# Mutating a minibinder against a bacterial DUF6265 protein

The site on this bacterial DUF6265 domain-containing protein posed a problem of mixed chemistry. Aromatic and aliphatic side chains lay among acids, lysines and small polar groups, spread over strands and loops. A binder had to cover nonpolar surface without burying polar groups that lacked partners.

The structures and outcomes reported here were predicted by a structural model, so they are plausible but have not been checked by experiment.

Target sequence: MKTFIIIAFILKGFVLTTNAYTQSEKELEPKLENITWISGNWKGEAFGGQTEENWSKPSGGSMMATFKLINDGSVTFYEIEVIREVNNTLVLQLKHFNNKLEGWETKDETVDFPLKRITKNKVEFEGMTFENISPNEMNVYVGVKHKDGTVETVKFNYKRDKCN

Starting minibinder, 75 residues: ESSFGGPGGIDANTMLLLLNAAQEAKANNYDEATVEKLKKTAEDAGVTLDQLKAALEDLFAHDPEAAKELIKRVS

Computed backbone of the complex, before any changes:
């Protein structure tokens, strides 16, 4: 009987340990109103050049963005991006365009990033994550898949551009 | 996902890998090591030589001299 009581106390310790691990950031509803800190004009660096990313405020059930990569003073490619509220979740969709605005994707194709979760300072899509660092700083992490199945993460450390 | 059609039918993820390798070659004055890395990147992704030439013209549309040199070196 005494040995049995000692085992029960050990099991309680496990329960307390698991409760400590379940205390994480509150998950927010998949609504554009919970990610408005992404909006604005951002400047960063990636792919050996400067990047600019400009996000609208939510309107019409979407946020829309433009992106460009600048190498040696000229645009290498553009993106058009949207985050849409659809089917009680969010999806980020984009297309790429060369320097002459000719598309990489065909008419009916997009590159899609379904939502995983939203917390106060993080929007996690499958393959793309936005991280709120401060009012004037945001990180974006993009996964680039290699042929062997490994994923290389490209980090954009964005600073808010304070132009009017 | 088989419907991604960059230049020559190359998907967006592969286009970004080729961009990185091609810019490294340009930055290193097209030395043998970086050109071979670009060619290997294309081969590993199943990109044919004709597809690679089309991708380089697209990615370097802003810098035609670099495009011509890269195409010359990978041929």
């Amino acid at each position: 009987m005494k040995t049995f009581i000692i085992i029960a106390f050990i099991l309680k310790g496990f329960v307390l340990t698991t409760n400590a691990y379940t205390q994480s950031e509150k998950e927010l509803e998949p609504k554009l109103e919970n990610i408005t800190w992404i909006s604005g004009n951002w400047k960063g660096e990636a792919f050996g050049g400067q990047t600019e990313e400009n996000w609208s405020k939510p309107s019409g059930g979407s946020m829309m963005a433009t992106f460009k990569l600048i190498n040696d003073g000229s645009v290498t490619f553009y993106e058009i991006e949207v985050i849409r509220e659809v089917n009680n979740t969010l999806v980020l969709q984009l297309k790429h365009f060369n320097n002459k605005l000719e598309g990489w994707e065909t008419k009916d194709e997009t590159v899609d990033f379904p939502l995983k979760r939203i917390t106060k300072n993080k929007v996690e899509f499958e393959g793309m994550t936005f991280e709120n660092i401060s009012p004037n700083e945001m990180n974006v992490y993009v996964g680039v898949k290699h042929k062997d199945g490994t994923v290389e993460t490209v980090k954009f450390n964005y600073k808010r551009d304070k132009c009017n | 996902e088989s419907s991604f059609g960059g230049p020559g039918g190359i998907d967006a993820n592969t286009m970004l890998l080729l961009l990185n390798a091609a810019q490294e070659a340009k930055a290193n004055n097209y030395d043998e090591a970086t050109v071979e890395k670009l060619k290997k990147t294309a081969e590993d992704a199943g990109v044919t030589l004709d597809q690679l030439k089309a991708a380089l013209e697209d990615l370097f549309a802003h810098d035609p001299e670099a495009a011509k040199e890269l195409i010359k070196r990978v041929s």

Each mutant was made from the best design at that point, called the parent, and compared with it. All mutations were in the binder.

## 1. F4D and G5S

Together, F4D and G5S left predicted binding about the same, and the parent was kept. In the binder's N-terminal loop, F4 had rested against target E105 and made a backbone hydrogen bond to target E109. D4 only grazed the target, but S5 took up packing and hydrogen bonding with those same glutamates, which may have offset the loss.

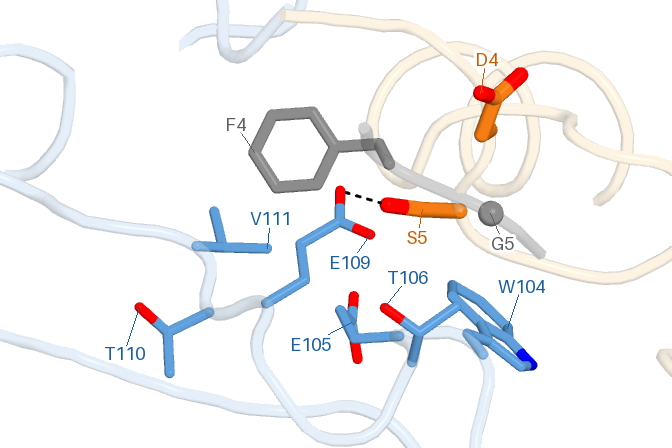
F4D and G5S, with old side chains in gray, new ones in orange, and target residues including E105, T106 and E109 in blue. Throughout, dashed lines are the polar contacts of just the one model drawn; the discussion ignores those that don't recur across predictions.

## 2. N13D

N13D gave a predicted gain, and this mutant became the parent. On helix 1, N13 had packed against target K145 and hydrogen bonded to its backbone. D13 gave up that bond and lay against target V144 and K145, while binder D11 gained a salt bridge to target K147. An added negative charge probably suited this lysine-bearing stretch, although the new salt bridge came from a neighbor.

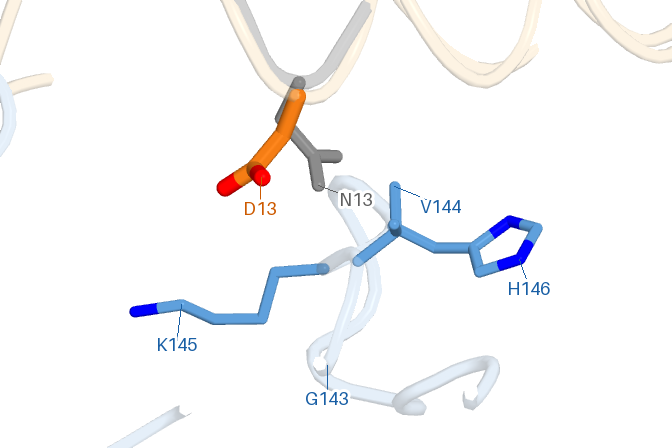
N13D beside target V144, K145 and H146.

## 3. P7L and L17K

The modelled interaction got much weaker with P7L and L17K, and both were dropped. Loop residue P7 had packed against target W104, which leucine scarcely reached. On helix 1, K17 kept contact with target V144 and H146 and added a hydrogen bond to the target K145 backbone, but binder D11 lost its salt bridge. A positive charge near the target's lysines may have been costly, as may the looser tryptophan contact; the pair did not separate these effects.

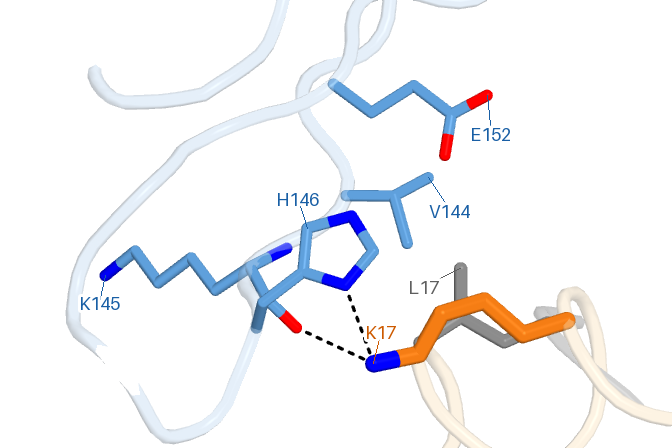
L17K with target V144, K145, H146 and E152.

## 4. L19P and N20Q

L19P with N20Q was predicted to destabilize the complex severely, so the parent stayed. Binder L19 and N20 had both lain against target F47, with L19 also reaching target F77. The mutant could not be placed reliably on the target, leaving its contacts unknown. Proline lacks the backbone hydrogen bond donor that a helix uses, so disruption of helix 1 was a reasonable suspicion.

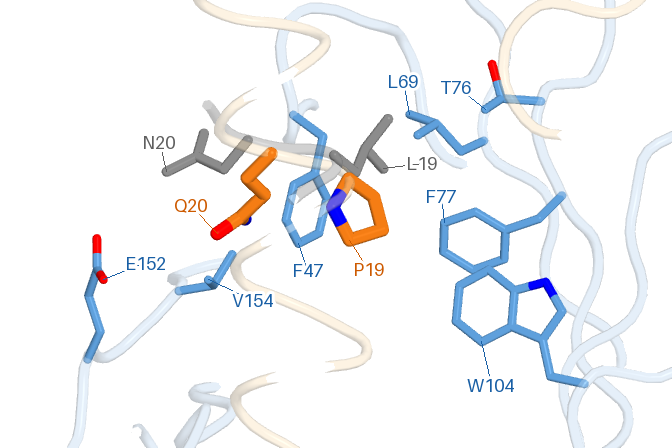
L19P and N20Q, laid onto the parent's pose, near target F47, T76, F77 and E152.

## 5. K26R

K26R made no appreciable difference to the modelled interaction and was not adopted. Lysine and arginine each formed a salt bridge from helix 1 to target D72, suggesting that either positive group could serve there.

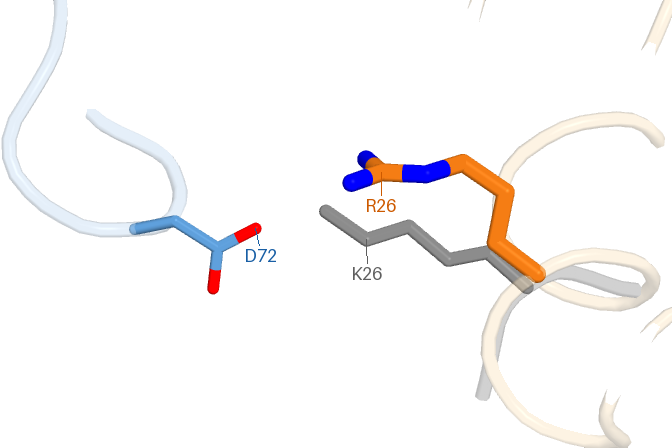
K26R and target D72.

## 6. G5Y and D13Q

The combination of G5Y and D13Q was computed to be unfavorable and was set aside. Like the glycine before it, Y5 only brushed the target loop around W104. Q13 still packed against target V144 and, like the original asparagine, hydrogen bonded to the target K145 backbone. Removal of the negative charge at binder position 13 fitted the result, but a cost from replacing the flexible glycine could not be excluded.

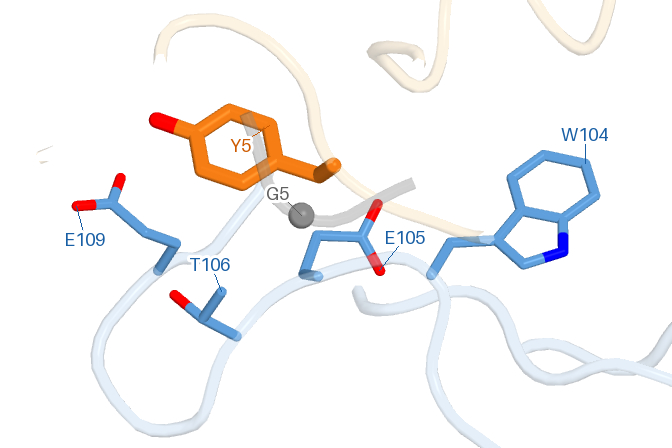
G5Y near target W104, E105, T106 and E109.

## 7. S3R and L19F

Predicted binding was weaker with S3R and L19F, and neither was retained. Binder position 3 remained at the fringe of target E109. On helix 1, F19 kept target F47 and also lay against target L69 and T76, but no longer against F77, and binder Q23 lost its hydrogen bond to target N71. The larger ring may have disturbed the local fit, though it was not tested alone.

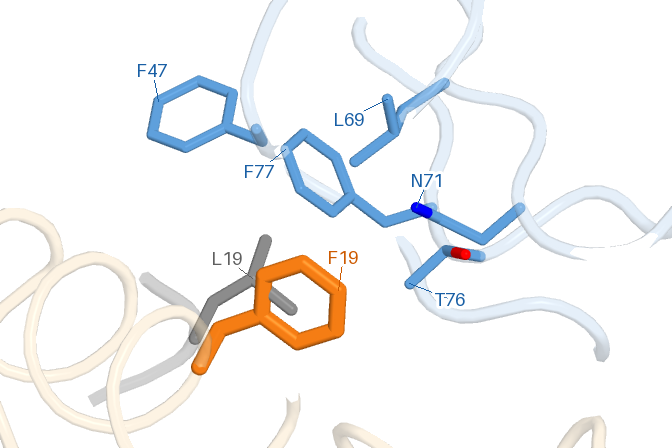
L19F among target F47, L69, N71, T76 and F77.

## 8. L17Y and L19Y

A large predicted loss followed from L17Y and L19Y, leaving the parent in place. Y17 spread across target V144, K145, H146 and E152, hydrogen bonding to H146 and the V144 backbone. Y19, like phenylalanine, lost target F77, and it bonded to target N71 while binder Q23 ceased to. The new hydrogen bonds evidently did not compensate, perhaps because bulky rings fitted poorly or their hydroxyls were costly to remove from water.

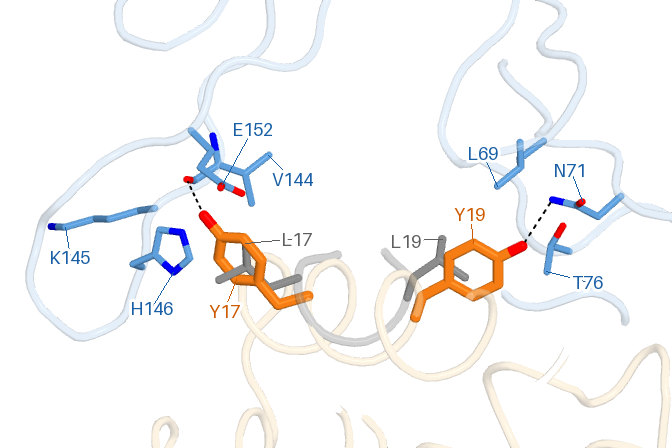
L17Y and L19Y with target L69, N71, V144 and H146.

## 9. L19A

L19A was computed to be roughly neutral, and the parent kept its leucine. Alanine made no lasting contact with the target, and binder L16 and L59 lost their packing against target F47 and W104, respectively. In exchange, binder Q23 packed against target N71 and hydrogen bonded to target T76, while binder A61 reached target K100. These adjustments may have made up for the missing bulk.

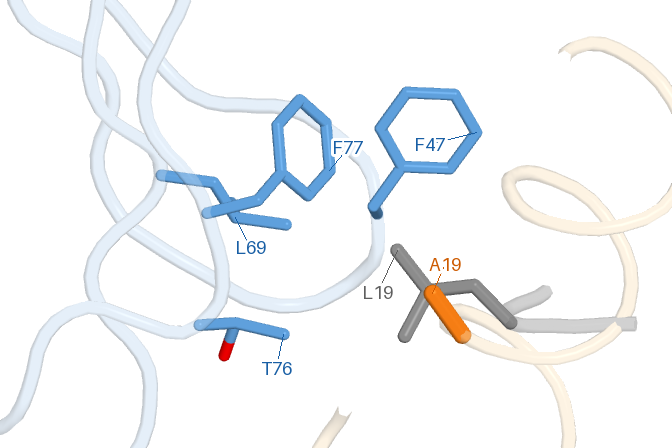
L19A facing target F47, L69, T76 and F77.

## 10. S3P

With S3P, predicted binding was essentially unchanged, and the mutation was not carried forward. Serine had only skimmed target E109, and proline had no persistent partner. This loop position appeared to contribute little.

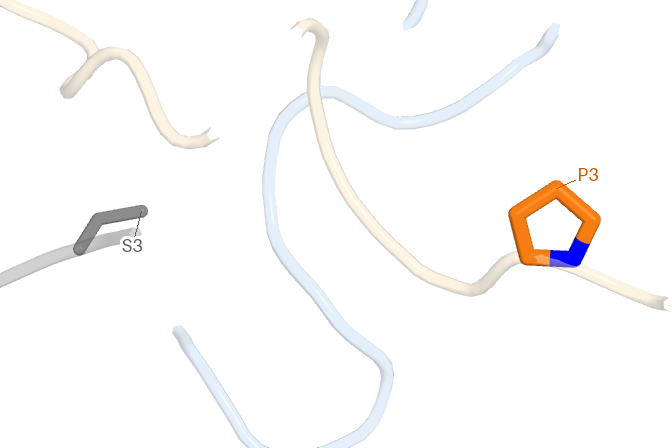
S3P, with the old binder laid onto the new pose and no target residue near enough to draw.

## 11. A45F

A45F weakened the modelled interaction and was discarded. On helix 2, alanine had lightly touched target K147, whereas phenylalanine packed against target H146 and K147. Some neighboring contacts appeared, but binder D11 lost its salt bridge, and binder D13 and L16 lost packing against target K145 and V144, respectively. The ring seemed to gain its place at the expense of more useful interactions.

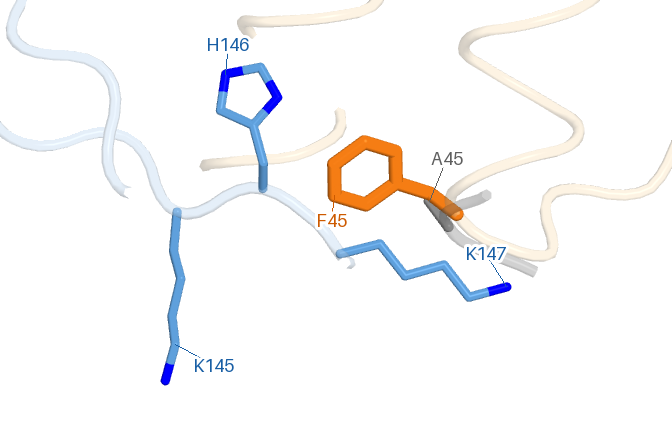
A45F next to target K145, H146 and K147.

## 12. G6S and H62N

G6S and H62N were predicted to stabilize the complex, and both joined N13D in the new parent. S6 preserved glycine's backbone-to-backbone hydrogen bond with target W104 and added packing against that residue. In another binder loop, H62 had packed against target S74 and T76 and hydrogen bonded to T76, whereas N62 made only glancing contacts. Better coverage of the tryptophan was a possible cause, but neither mutation was tested separately.

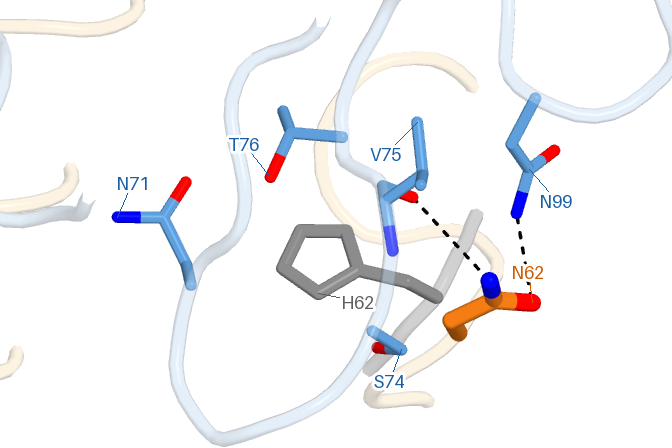
H62N near target S74, V75, T76 and N99.

## 13. S6Y and L16Y

S6Y with L16Y was computed to be strongly unfavorable, and the parent stood. Y6 still lay against target W104 but lost the backbone hydrogen bond. On helix 1, Y16 retained leucine's contacts with target F47, F77, W104 and V144 and added hydrogen bonds to target E79 and H96. Meanwhile, binder D58 and L59 both lost their hold on target W104. The added bulk at either position may have upset the arrangement around the tryptophan.

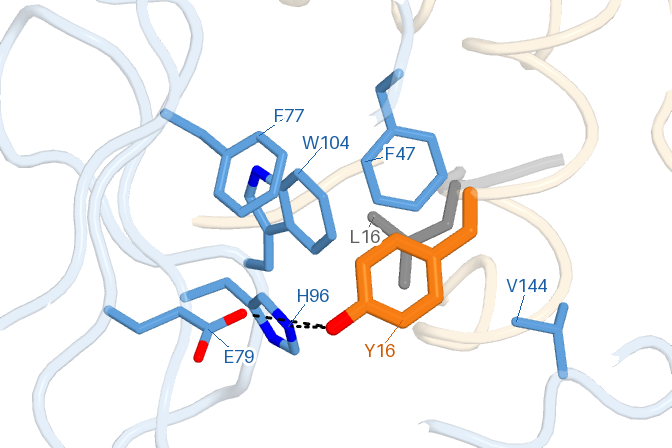
L16Y among target F47, F77, E79, H96, W104 and V144.

## 14. N20Q

N20Q alone produced neither a clear predicted gain nor a loss, and was not kept. Glutamine maintained the packing against target F47 and reached target E152 with a hydrogen bond, which may merely have replaced bonds to water. Although the parent had since changed, this tolerance pointed to proline as the likelier problem in mutant 4.

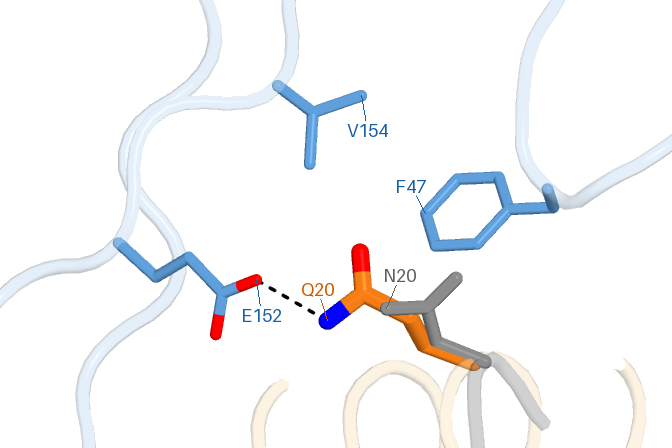
N20Q with target F47, E152 and V154.

## 15. T14V and A45G

T14V and A45G brought a predicted loss, so both were left behind. Binder T14 had grazed target K147 and A45 had packed against it in this parent. Valine made no stable contact, glycine hardly reached the lysine, and binder D11 again lost its salt bridge. The original residues may have helped position target K147, and glycine could also have loosened helix 2.

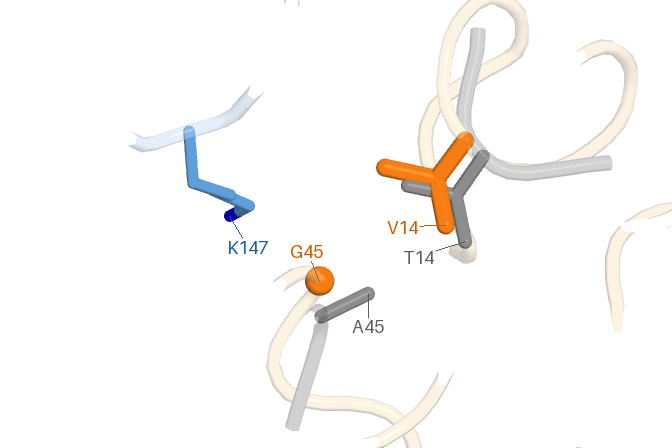
T14V and A45G around target K147.

## 16. D58L

Predicted binding became weaker with D58L, and aspartate was retained. From helix 3, D58 had hydrogen bonded to target N98 and W104. Leucine preserved the packing against N98 but could form neither bond, and binder L19 also slipped off target T76. This position probably needed a hydrogen bond acceptor, even beside an aromatic ring.

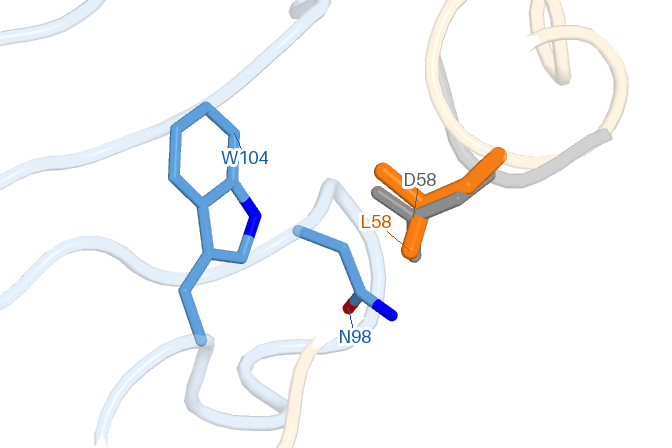
D58L beside target N98 and W104.

## The final design

The best design was mutant 12, which carried G6S, N13D and H62N. Its predicted binding was much stronger than that of the starting design, and its interface was modelled with confidence.

Final sequence: ESSFGSPGGIDADTMLLLLNAAQEAKANNYDEATVEKLKKTAEDAGVTLDQLKAALEDLFANDPEAAKELIKRVS

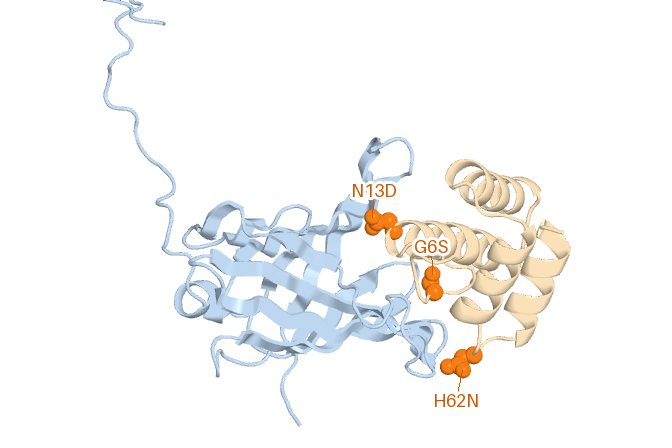
The final complex, with the target in pale blue, the binder in pale orange, and the side chains changed from the start as orange spheres.

## What this target wants from a binder

The predictions favored a nonpolar face of moderate bulk. Binder M15, L16, L17, L19 and L59 covered target F47, F77, W104 and V144. Position 19 tolerated alanine, whereas mutants with aromatic rings at 16, 17 or 19, lysine at 17 or proline at 19 all had weaker predicted binding, though each carried a second mutation.

Around target W104, the predictions favored a small residue at binder position 6 that kept the backbone hydrogen bond, with serine preferred when paired with N62, and an acceptor such as aspartate at 58. Near target K145 and K147, they favored acidic residues at binder positions 11 and 13, and alanine at 45. Every mutant that lost the D11 salt bridge showed a predicted loss. Either lysine or arginine at binder position 26 suited target D72, and binder positions 3 to 5 and 20 allowed some variation.

Above all, the predictions argued against large side chains that added contacts of their own while displacing existing hydrogen bonds and salt bridges.